Researcher: The surface to be covered is a patch of helices and adjoining loops on a response regulator transcription factor from Streptomyces mirabilis. The binder is an antibody Fv.

Target: HTQLIMQSKILVVENDQDILDIITIILEDQGYKVIASIYSSIIEDISIIQPDLIMLDHVVMNGSGSDICKEIKANPVTNNIPVILLSTAVGLQQITEDACADGFIEKPFDIDYLGELITDHLHRLA

Starting Fv: VH: QVQLQQSGPELEKPGASVKISCKASGYTFTNYFLNWVKQSHGKSLEWIGLIYTRSGKTSYNQKFRGKATLTVDKSSSTAYMDLLSLTSEDSAVYFCARLNVAHLTFDYWGSGTPVTVSS VL: DIELTQSPAIMSASPGEKVTMTCSASSSVKSIHWYQQKSGTSPKRWIYDTSNLASGVPGRFSGSGSGNSYSLTISSVEAEDDATYYCQQGKLSSPTFGSGTKVEIK

A model of the two together, with the target as the first chain:
């Protein structure tokens, strides 16, 4: 078994360590390399991390995932990286047009849907 | 309708092993974590461990390392727990439970498997 | 591990009475879940994330609390509420349960 196959890299920012661990387990099982953080400050390191996709909880420790998404999309170095926001069903009803994200996923999430959504957005980079 | 159907009561001797099954229906088995919980007579519920049914990845309560082993058979949508080197302290009812990942709560519980270890 | 202390261990109530039971955590938790277990049956999810009633749970039940102090209240008990109620803190790798409050309806 070799780890030389290029894995798509996903940055996951989620302030609940248990949810972050669950997402990491799911995504690694699907073949992705996961960089996980409970701290939104990791967004300052995007150019070093060079993720192929960013997954953000809509509610993060020091702010709003929507605001962070806007910062990512406003920066010419990072603006082409797909951003997916996670939210509860209630939060999704409140997220109409104020988020700049490329996709949204409801919590609790379907594992197959999570994988399909990520694959679809990574496909669009090609 | 979500159901977790567990195998029937077990009566075993000290030192023996037992394998308990938990068959899932009414949902996509590989989309959830399953947990196992021990309830001793007159005692609170104790978490044993969890298994991610798609990969077979497990996490155990330290108290149950070496005592319990969790596995799955995806083709039959069935989870298993092996209890090893039984003692009278292992006499309990054992439940499987499905994890709701959004709330980290057990939203559906199995029927329970009583295990009695005779002295 | 976070210890959950439930009080009282046993209580008696007559139909129509208001009852309150508590769940105290040894350190602060994000939320508490509650399960109802009737004698000889499996636990059922009853209240999740402190205050949300699970599907099919009667409106006479409520949950409240924050930090390390939580409660379950039944505004007017009925005979079918005779059960043991367990609180749980929801860690992925180390969930723990309280020792239970047994409610006996007279």
């Amino acid at each position: 078994h070799t780890q030389l196959i290029m894995q798509s890299k996903i940055l996951v920012v989620e302030n609940d360590q248990d949810i972050l661990d669950i997402i990491t387990i799911i995504l690694e099982d699907q073949g992705y390399k996961v960089i996980a953080s409970i701290y939104s400050s990791i967004i300052e390191d995007i150019s070093i991390i060079q993720p192929d996709l960013i997954m953000l909880d809509h509610v993060v420790m020091n702010g709003s995932g929507s605001d962070i998404c806007k910062e990512i999309k406003a920066n010419p170095v990072t603006n082409n990286i797909p951003v997916i926001l996670l939210s509860t069903a209630v939060g999704l009803q409140q997220i109409t047009e104020d988020a700049c994200a490329d996709g949204f996923i409801e919590k609790p999430f379907d594992i197959d849907y999570l994988g399909e959504l990520i694959t679809d957005h990574l496909h669009r980079l090609a | 309708q979500v159901q977790l159907q567990q195998s029937g009561p077990e009566l075993e001797k000290p030192g023996a092993s037992v394998k308990i099954s938990c068959k899932a229906s009414g949902y996509t088995f590989t989309n959830y974590f399953l947990n196992w919980v021990k309830q001793s007579h007159g005692k609170s519920l104790e978490w044993i461990g969890l298994i991610y049914t798609r990969s077979g990845k497990t996490s155990y309560n330290q108290k149950f390392r070496g005592k319990a082993t969790l596995t799955v058979d995806k083709s039959s949508s069935t989870a298993y727990m092996d209890l090893l080197s039984l003692t009278s302290e292992d006499s309990a009812v054992y439940f499987c439970a499905r994890l709701n990942v959004a709330h980290l709560t057990f939203d559906y519980w199995g029927s329970g498997t009583p295990v009695t270890v005779s002295s | 591990d976070i210890e959950l202390t439930q009080s009282p261990a046993i209580m008696s109530a007559s139909p129509g009475e208001k009852v309150t039971m508590t769940c105290s955590a040894s350190s602060s938790v994000k939320s508490i879940h509650w399960y109802q277990q009737k004698s000889g049956t499996s636990p059922k999810r009853w209240i999740y994330d402190t205050s949300n009633l699970a599907s099919g749970v009667p409106g006479r039940f409520s949950g409240s609390g924050s930090g390390n102090s939580y409660s379950l209240t039944i505004s007017s008990v009925e005979a079918e509420d005779d059960a043991t109620y367990y609180c749980q803190q929801g860690k992925l790798s180390s969930p723990t349960f309280g020792s239970g409050t047994k409610v006996e309806i007279k």

What does that surface offer?

Modeller: The helices present nonpolar I22, I25 and I111 alongside acidic D18, D21, E28, D29 and D112. Loops add D16, P108 and F109. Numbering is sequential along each chain; antibody residues are marked heavy or light, and the rest are the target's. All structures, and all judgments of whether binding rises, falls or holds, are computed rather than measured.

Researcher: Each step modifies the parent, the best design so far. What about heavy Y32->K with heavy F33->L, in CDR-H1?

Modeller: The starting Fv has no reliable placement, so neither residue has known partners. The pair is predicted to diminish binding. The pose stays uncertain, offering no structural explanation.

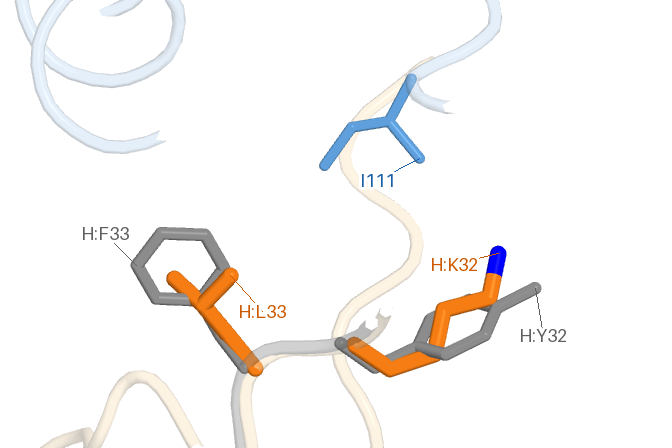
Heavy Y32->K and F33->L near I111, with the old binder overlaid on the new pose, old side chains gray, new ones orange and target residues blue. Here and below, any dashes link polar atoms that lie close in one sampled model; a bond that most other predictions lack is treated as absent in the text.

Researcher: And heavy F33->L alone?

Modeller: Its contacts are still undefined. Predicted binding is reduced, again without a settled pose, so the leucine is unfavorable by itself. The starting Fv remains the parent.

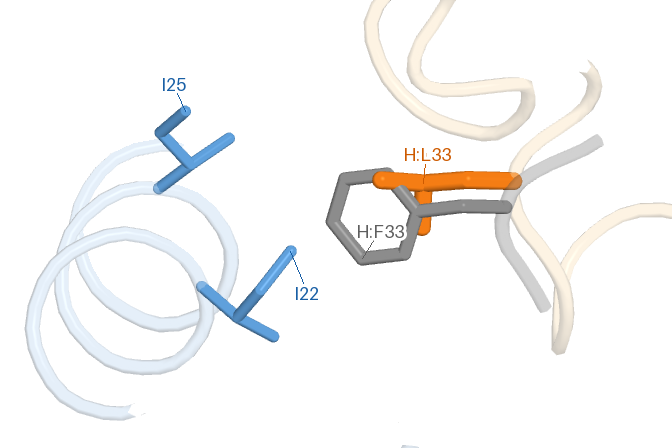
Heavy F33->L with I22 and I25.

Researcher: What happens with heavy N31->S in CDR-H1 and heavy V101->I in CDR-H3?

Modeller: Neither has an assignable contact beforehand. Together they are predicted to boost binding, and both are kept. A credible pose emerges, with heavy S31 hydrogen-bonding to D112 and heavy I101 nestling against I22, F109 and I111. Isoleucine's extra carbon may fill that nonpolar patch better, though the serine could matter too.

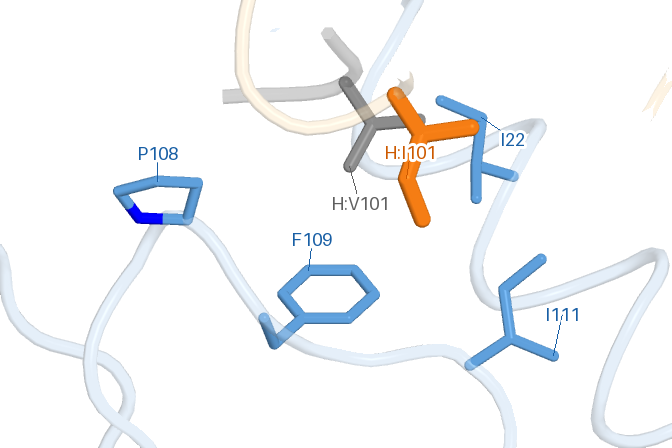
Heavy V101->I with I22, P108, F109 and I111.

Researcher: How about heavy Y52->F with heavy H103->Y?

Modeller: Heavy Y52, in CDR-H2, rests against I25, D29 and I111, while heavy H103, in CDR-H3, has no persistent partner. Predicted binding is improved, making this the parent. Heavy F52 keeps the same neighbors, and heavy Y103 finds no stable contact either. Shedding a hydroxyl may suit the isoleucines, but the contacts don't reveal which substitution helps.

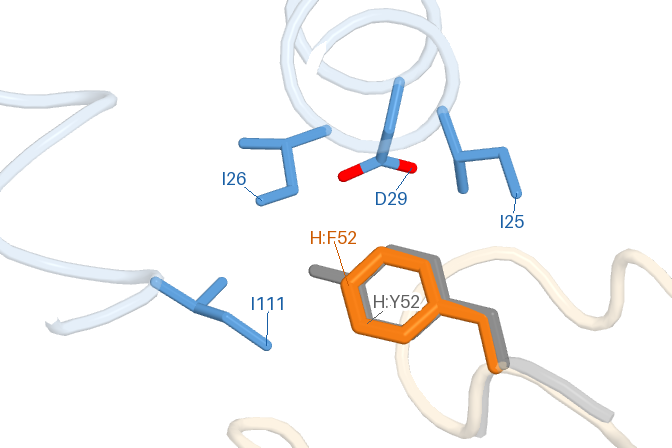
Heavy Y52->F with I25, I26, D29 and I111.

Researcher: Suppose we make heavy K57->S and heavy L104->R.

Modeller: Heavy K57, in CDR-H2, lies against I25, and heavy L104, in CDR-H3, against D18. Predicted binding is greatly reduced, and the pose becomes unreliable. Serine may be too short to reach I25, or arginine may fit poorly despite the acid nearby; the effects can't be separated.

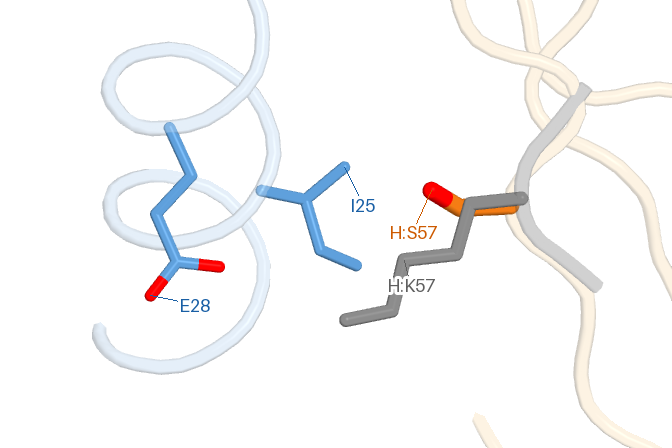
Heavy K57->S with I25 and E28, the variant overlaid on the parent's pose.

Researcher: What does heavy F52->L do?

Modeller: It replaces the ring touching I25, D29 and I111, and is predicted to diminish binding sharply. No dependable pose remains. Leucine is also nonpolar, so the ring's broad, flat shape probably matters.

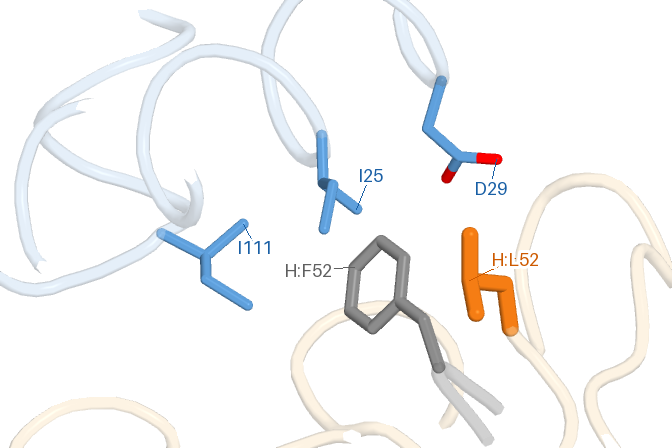
Heavy F52->L with I25, D29 and I111.

Researcher: And heavy F33->I?

Modeller: In this parent, heavy F33 sits against I25 and I111. Predicted binding is much reduced, and the Fv's placement turns uncertain. A smaller, branched side chain may fail to span those isoleucines.

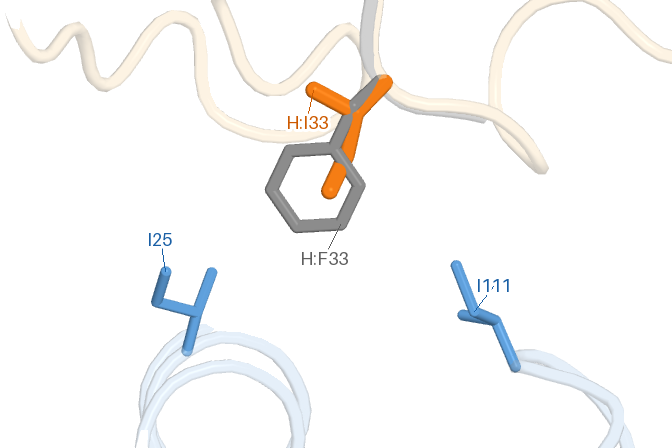
Heavy F33->I with I25 and I111, the variant overlaid on the parent's pose.

Researcher: What about light S93->K, in CDR-L3?

Modeller: The serine has no lasting contact with the target. The substitution is predicted to boost binding and joins the parent. Light K93 forms a salt bridge with D21, probably because lysine supplies both the reach and the positive charge that serine lacks.

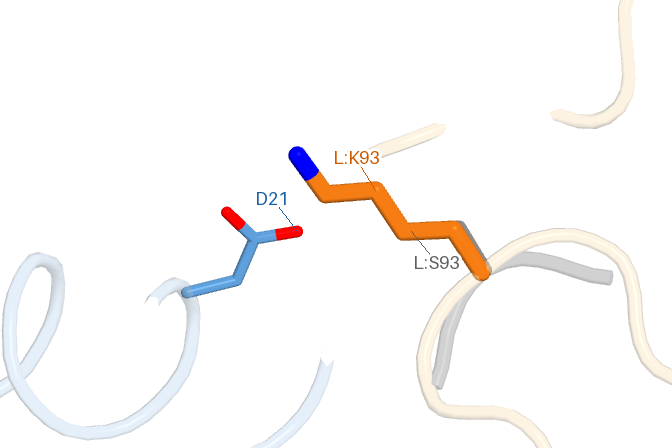
Light S93->K with D21.

Researcher: How does heavy S31->H fare with light K93->Y?

Modeller: The old residues provide the hydrogen bond to D112 and the bridge to D21. Predicted binding is reduced. Histidine keeps the hydrogen bond and presses against D112, but tyrosine merely rests on D21. Heavy R54 gains a bridge to D29, while heavy F33 leaves I111. Losing the charge pair at D21 may contribute, though neither substitution is isolated.

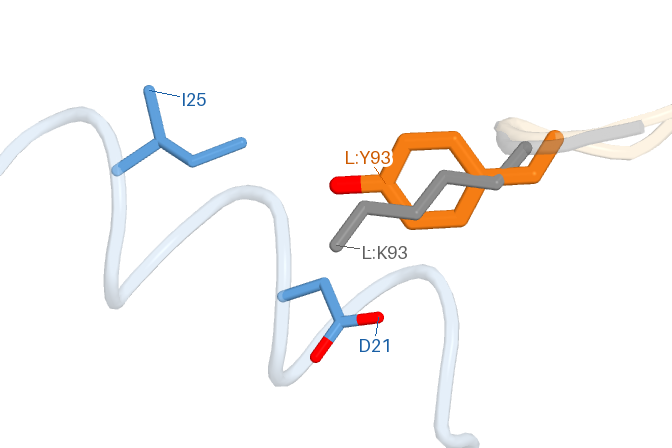
Light K93->Y with D21 and I25.

Researcher: And light K91->L, also in CDR-L3?

Modeller: That lysine only grazes D18. Replacing it is predicted to diminish binding greatly. Yet light L91 contacts D18 and I22 and hydrogen-bonds to D18 through the backbone, heavy F33 adds I22 and I26, and heavy Y103 reaches P108. These gains don't explain the result. Perhaps the lysine's charge complements the acidic surface, or it supports the loop's shape.

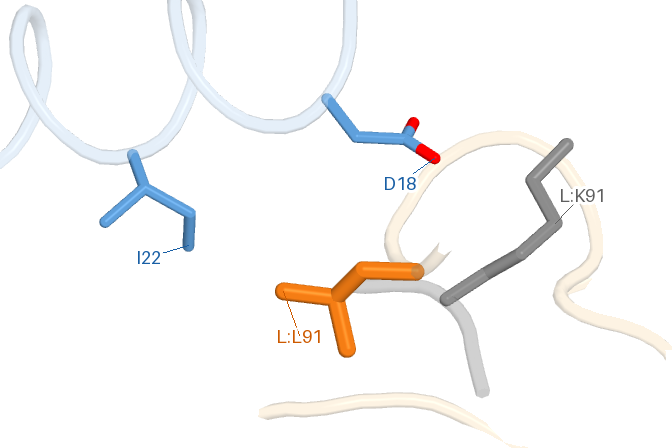
Light K91->L with D18 and I22.

Researcher: What if light K91->L comes with light P95->S?

Modeller: The parent's lysine brushes D18, and its proline has no regular partner. Predicted binding is again greatly reduced. The leucine just skims D18 and I22, and the serine engages nothing consistently. Heavy F33 adds I22 and I26, but heavy R54 switches its bridge from D112 to D29, heavy S31 loses D112, and heavy F52 loses I111. Serine offers no rescue, and the interface appears to shift.

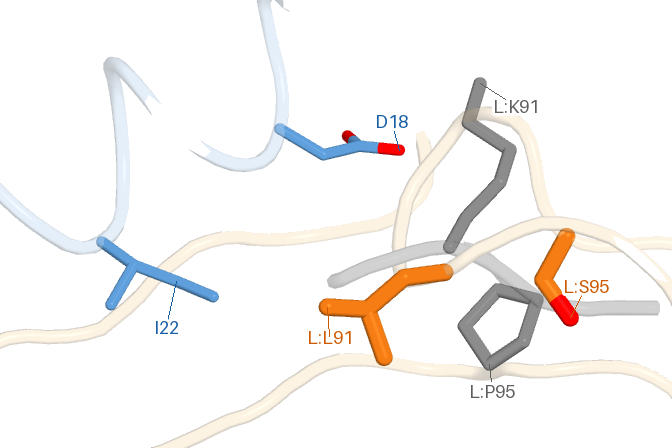
Light K91->L and P95->S with D18 and I22.

Researcher: What follows from heavy L104->F?

Modeller: The leucine touches D18. With phenylalanine, predicted binding is essentially unchanged, so the parent stays. The ring reaches D18, I19 and I22, and heavy F33 also meets I22, but light K93 now touches D21 without a salt bridge. The extra packing and lost charge pair may cancel.

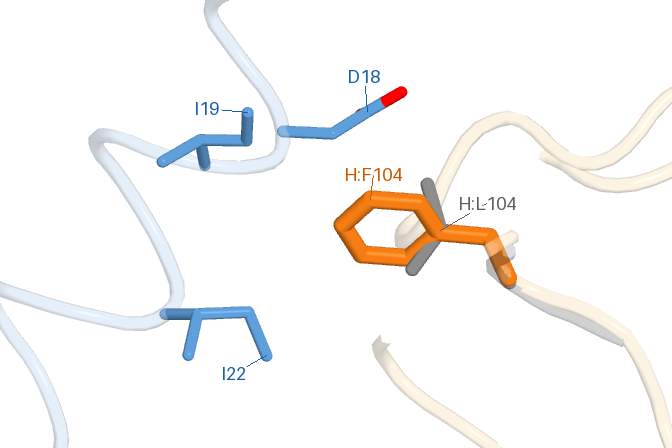
Heavy L104->F with D18, I19 and I22.

Researcher: And heavy F33->L in the current parent?

Modeller: Here it removes a ring lying on I25 and I111. Predicted binding is sharply reduced, with no trustworthy pose. As with isoleucine, being nonpolar seems insufficient without the ring's shape.

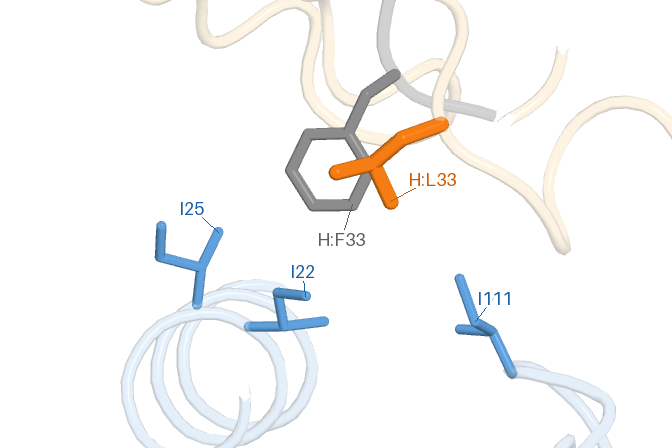
Heavy F33->L with I22, I25 and I111.

Researcher: What about heavy F52->V?

Modeller: The parent's ring covers I25, D29 and I111. Valine is predicted to diminish binding. It reaches only I25; heavy S55 trades packing on D29 for a hydrogen bond, and heavy I101 moves from F109 to D110. Lost coverage is a plausible cause, although it doesn't explain why the larger leucine costs more in its earlier parent.

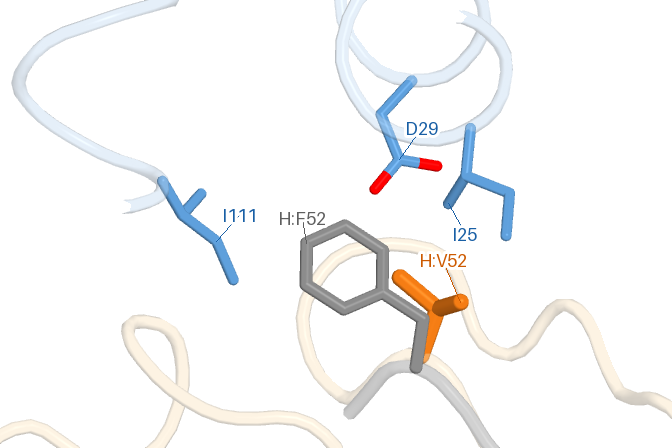
Heavy F52->V with I25, D29 and I111.

Researcher: Consider heavy F33->R with heavy R54->K.

Modeller: Heavy F33 contacts I25 and I111, while heavy R54, in CDR-H2, leans on D29 and bridges to D112. This step is predicted to diminish binding severely, leaving the pose unresolved. A charge among isoleucines is probably costly, and lysine may not reproduce arginine's geometry, but their shares are unknown.

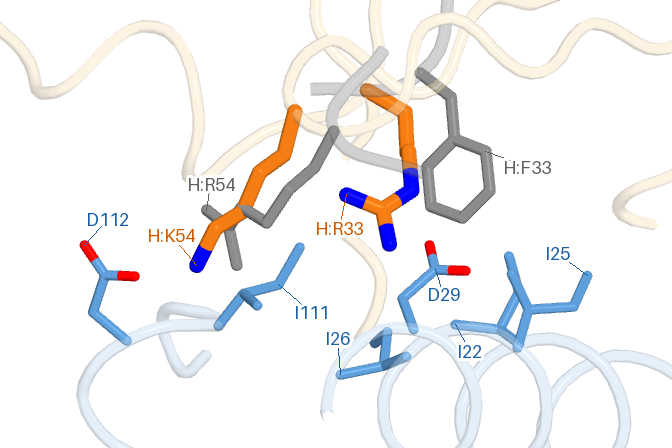
Heavy F33->R and R54->K with I25, D29, I111 and D112.

Researcher: And heavy F33->R with light K93->I?

Modeller: These replace the ring on I25 and I111 and the lysine paired with D21. Predicted binding is greatly reduced, and no convincing placement appears. Both look mismatched, putting charge by a nonpolar patch and hydrocarbon by an acid, so either could be responsible.

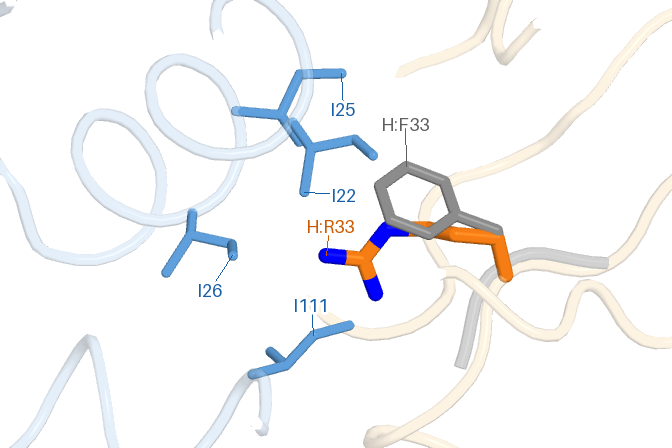
Heavy F33->R with I22, I25, I26 and I111, the variant overlaid on the parent's pose.

Researcher: What about heavy R54->T with light L92->M?

Modeller: Heavy R54 touches D29 and pairs with D112. Light L92, in CDR-L3, lies against D18, D21 and I22, with a backbone hydrogen bond to D18. Predicted binding is much reduced, and the pose is again doubtful. Threonine cannot form the salt bridge, and flexible methionine may fit less snugly; this step doesn't distinguish them.

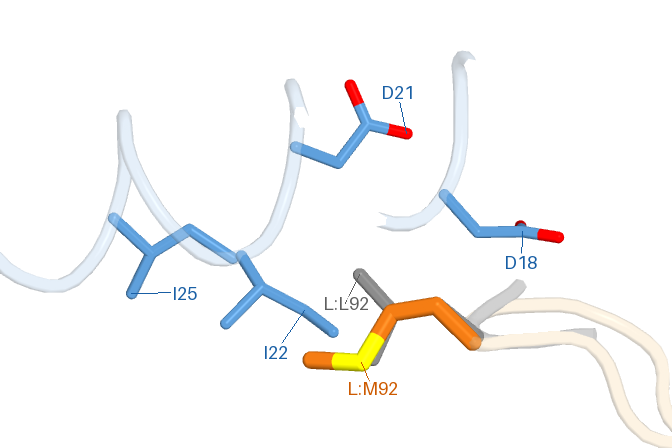
Light L92->M with D18, D21, I22 and I25.

Researcher: Which design is best overall?

Modeller: The one carrying heavy N31->S, Y52->F, V101->I and H103->Y, plus light S93->K. Its predicted binding is greatly improved over the start, with moderate confidence in the modelled interface.

Final Fv: VH: QVQLQQSGPELEKPGASVKISCKASGYTFTSYFLNWVKQSHGKSLEWIGLIFTRSGKTSYNQKFRGKATLTVDKSSSTAYMDLLSLTSEDSAVYFCARLNIAYLTFDYWGSGTPVTVSS VL: DIELTQSPAIMSASPGEKVTMTCSASSSVKSIHWYQQKSGTSPKRWIYDTSNLASGVPGRFSGSGSGNSYSLTISSVEAEDDATYYCQQGKLKSPTFGSGTKVEIK

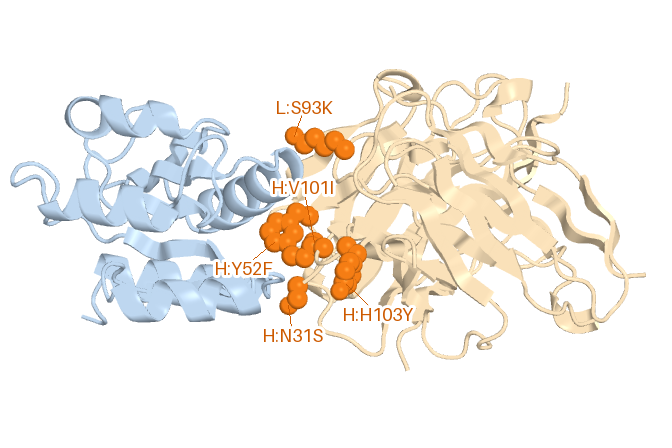
The final complex, with the target pale blue, the binder pale orange and side chains that differ from the start as orange spheres.

Researcher: So what does this target want from a binder?

Modeller: The predictions favor a nonpolar center bordered by partners for the acids. Phenylalanines at heavy 33 and 52 cover I25 and I111, heavy I101 meets I22, F109 and I111, and light L92 and heavy L104 sit by D18. Around them, light K93 pairs with D21, heavy R54 with D112, heavy K57 with E28 and light K30 with D16, while heavy S31 hydrogen-bonds to D112. Among those charge pairs, only light K93 has the support of a single substitution.

The predictions argue against smaller aliphatic residues in place of either ring, probably against charge at heavy 33, and against leucine in place of light K91, however slight that lysine's contact looks. Phenylalanine at heavy 104 is tolerated, but extra contacts alone do not mean better predicted binding.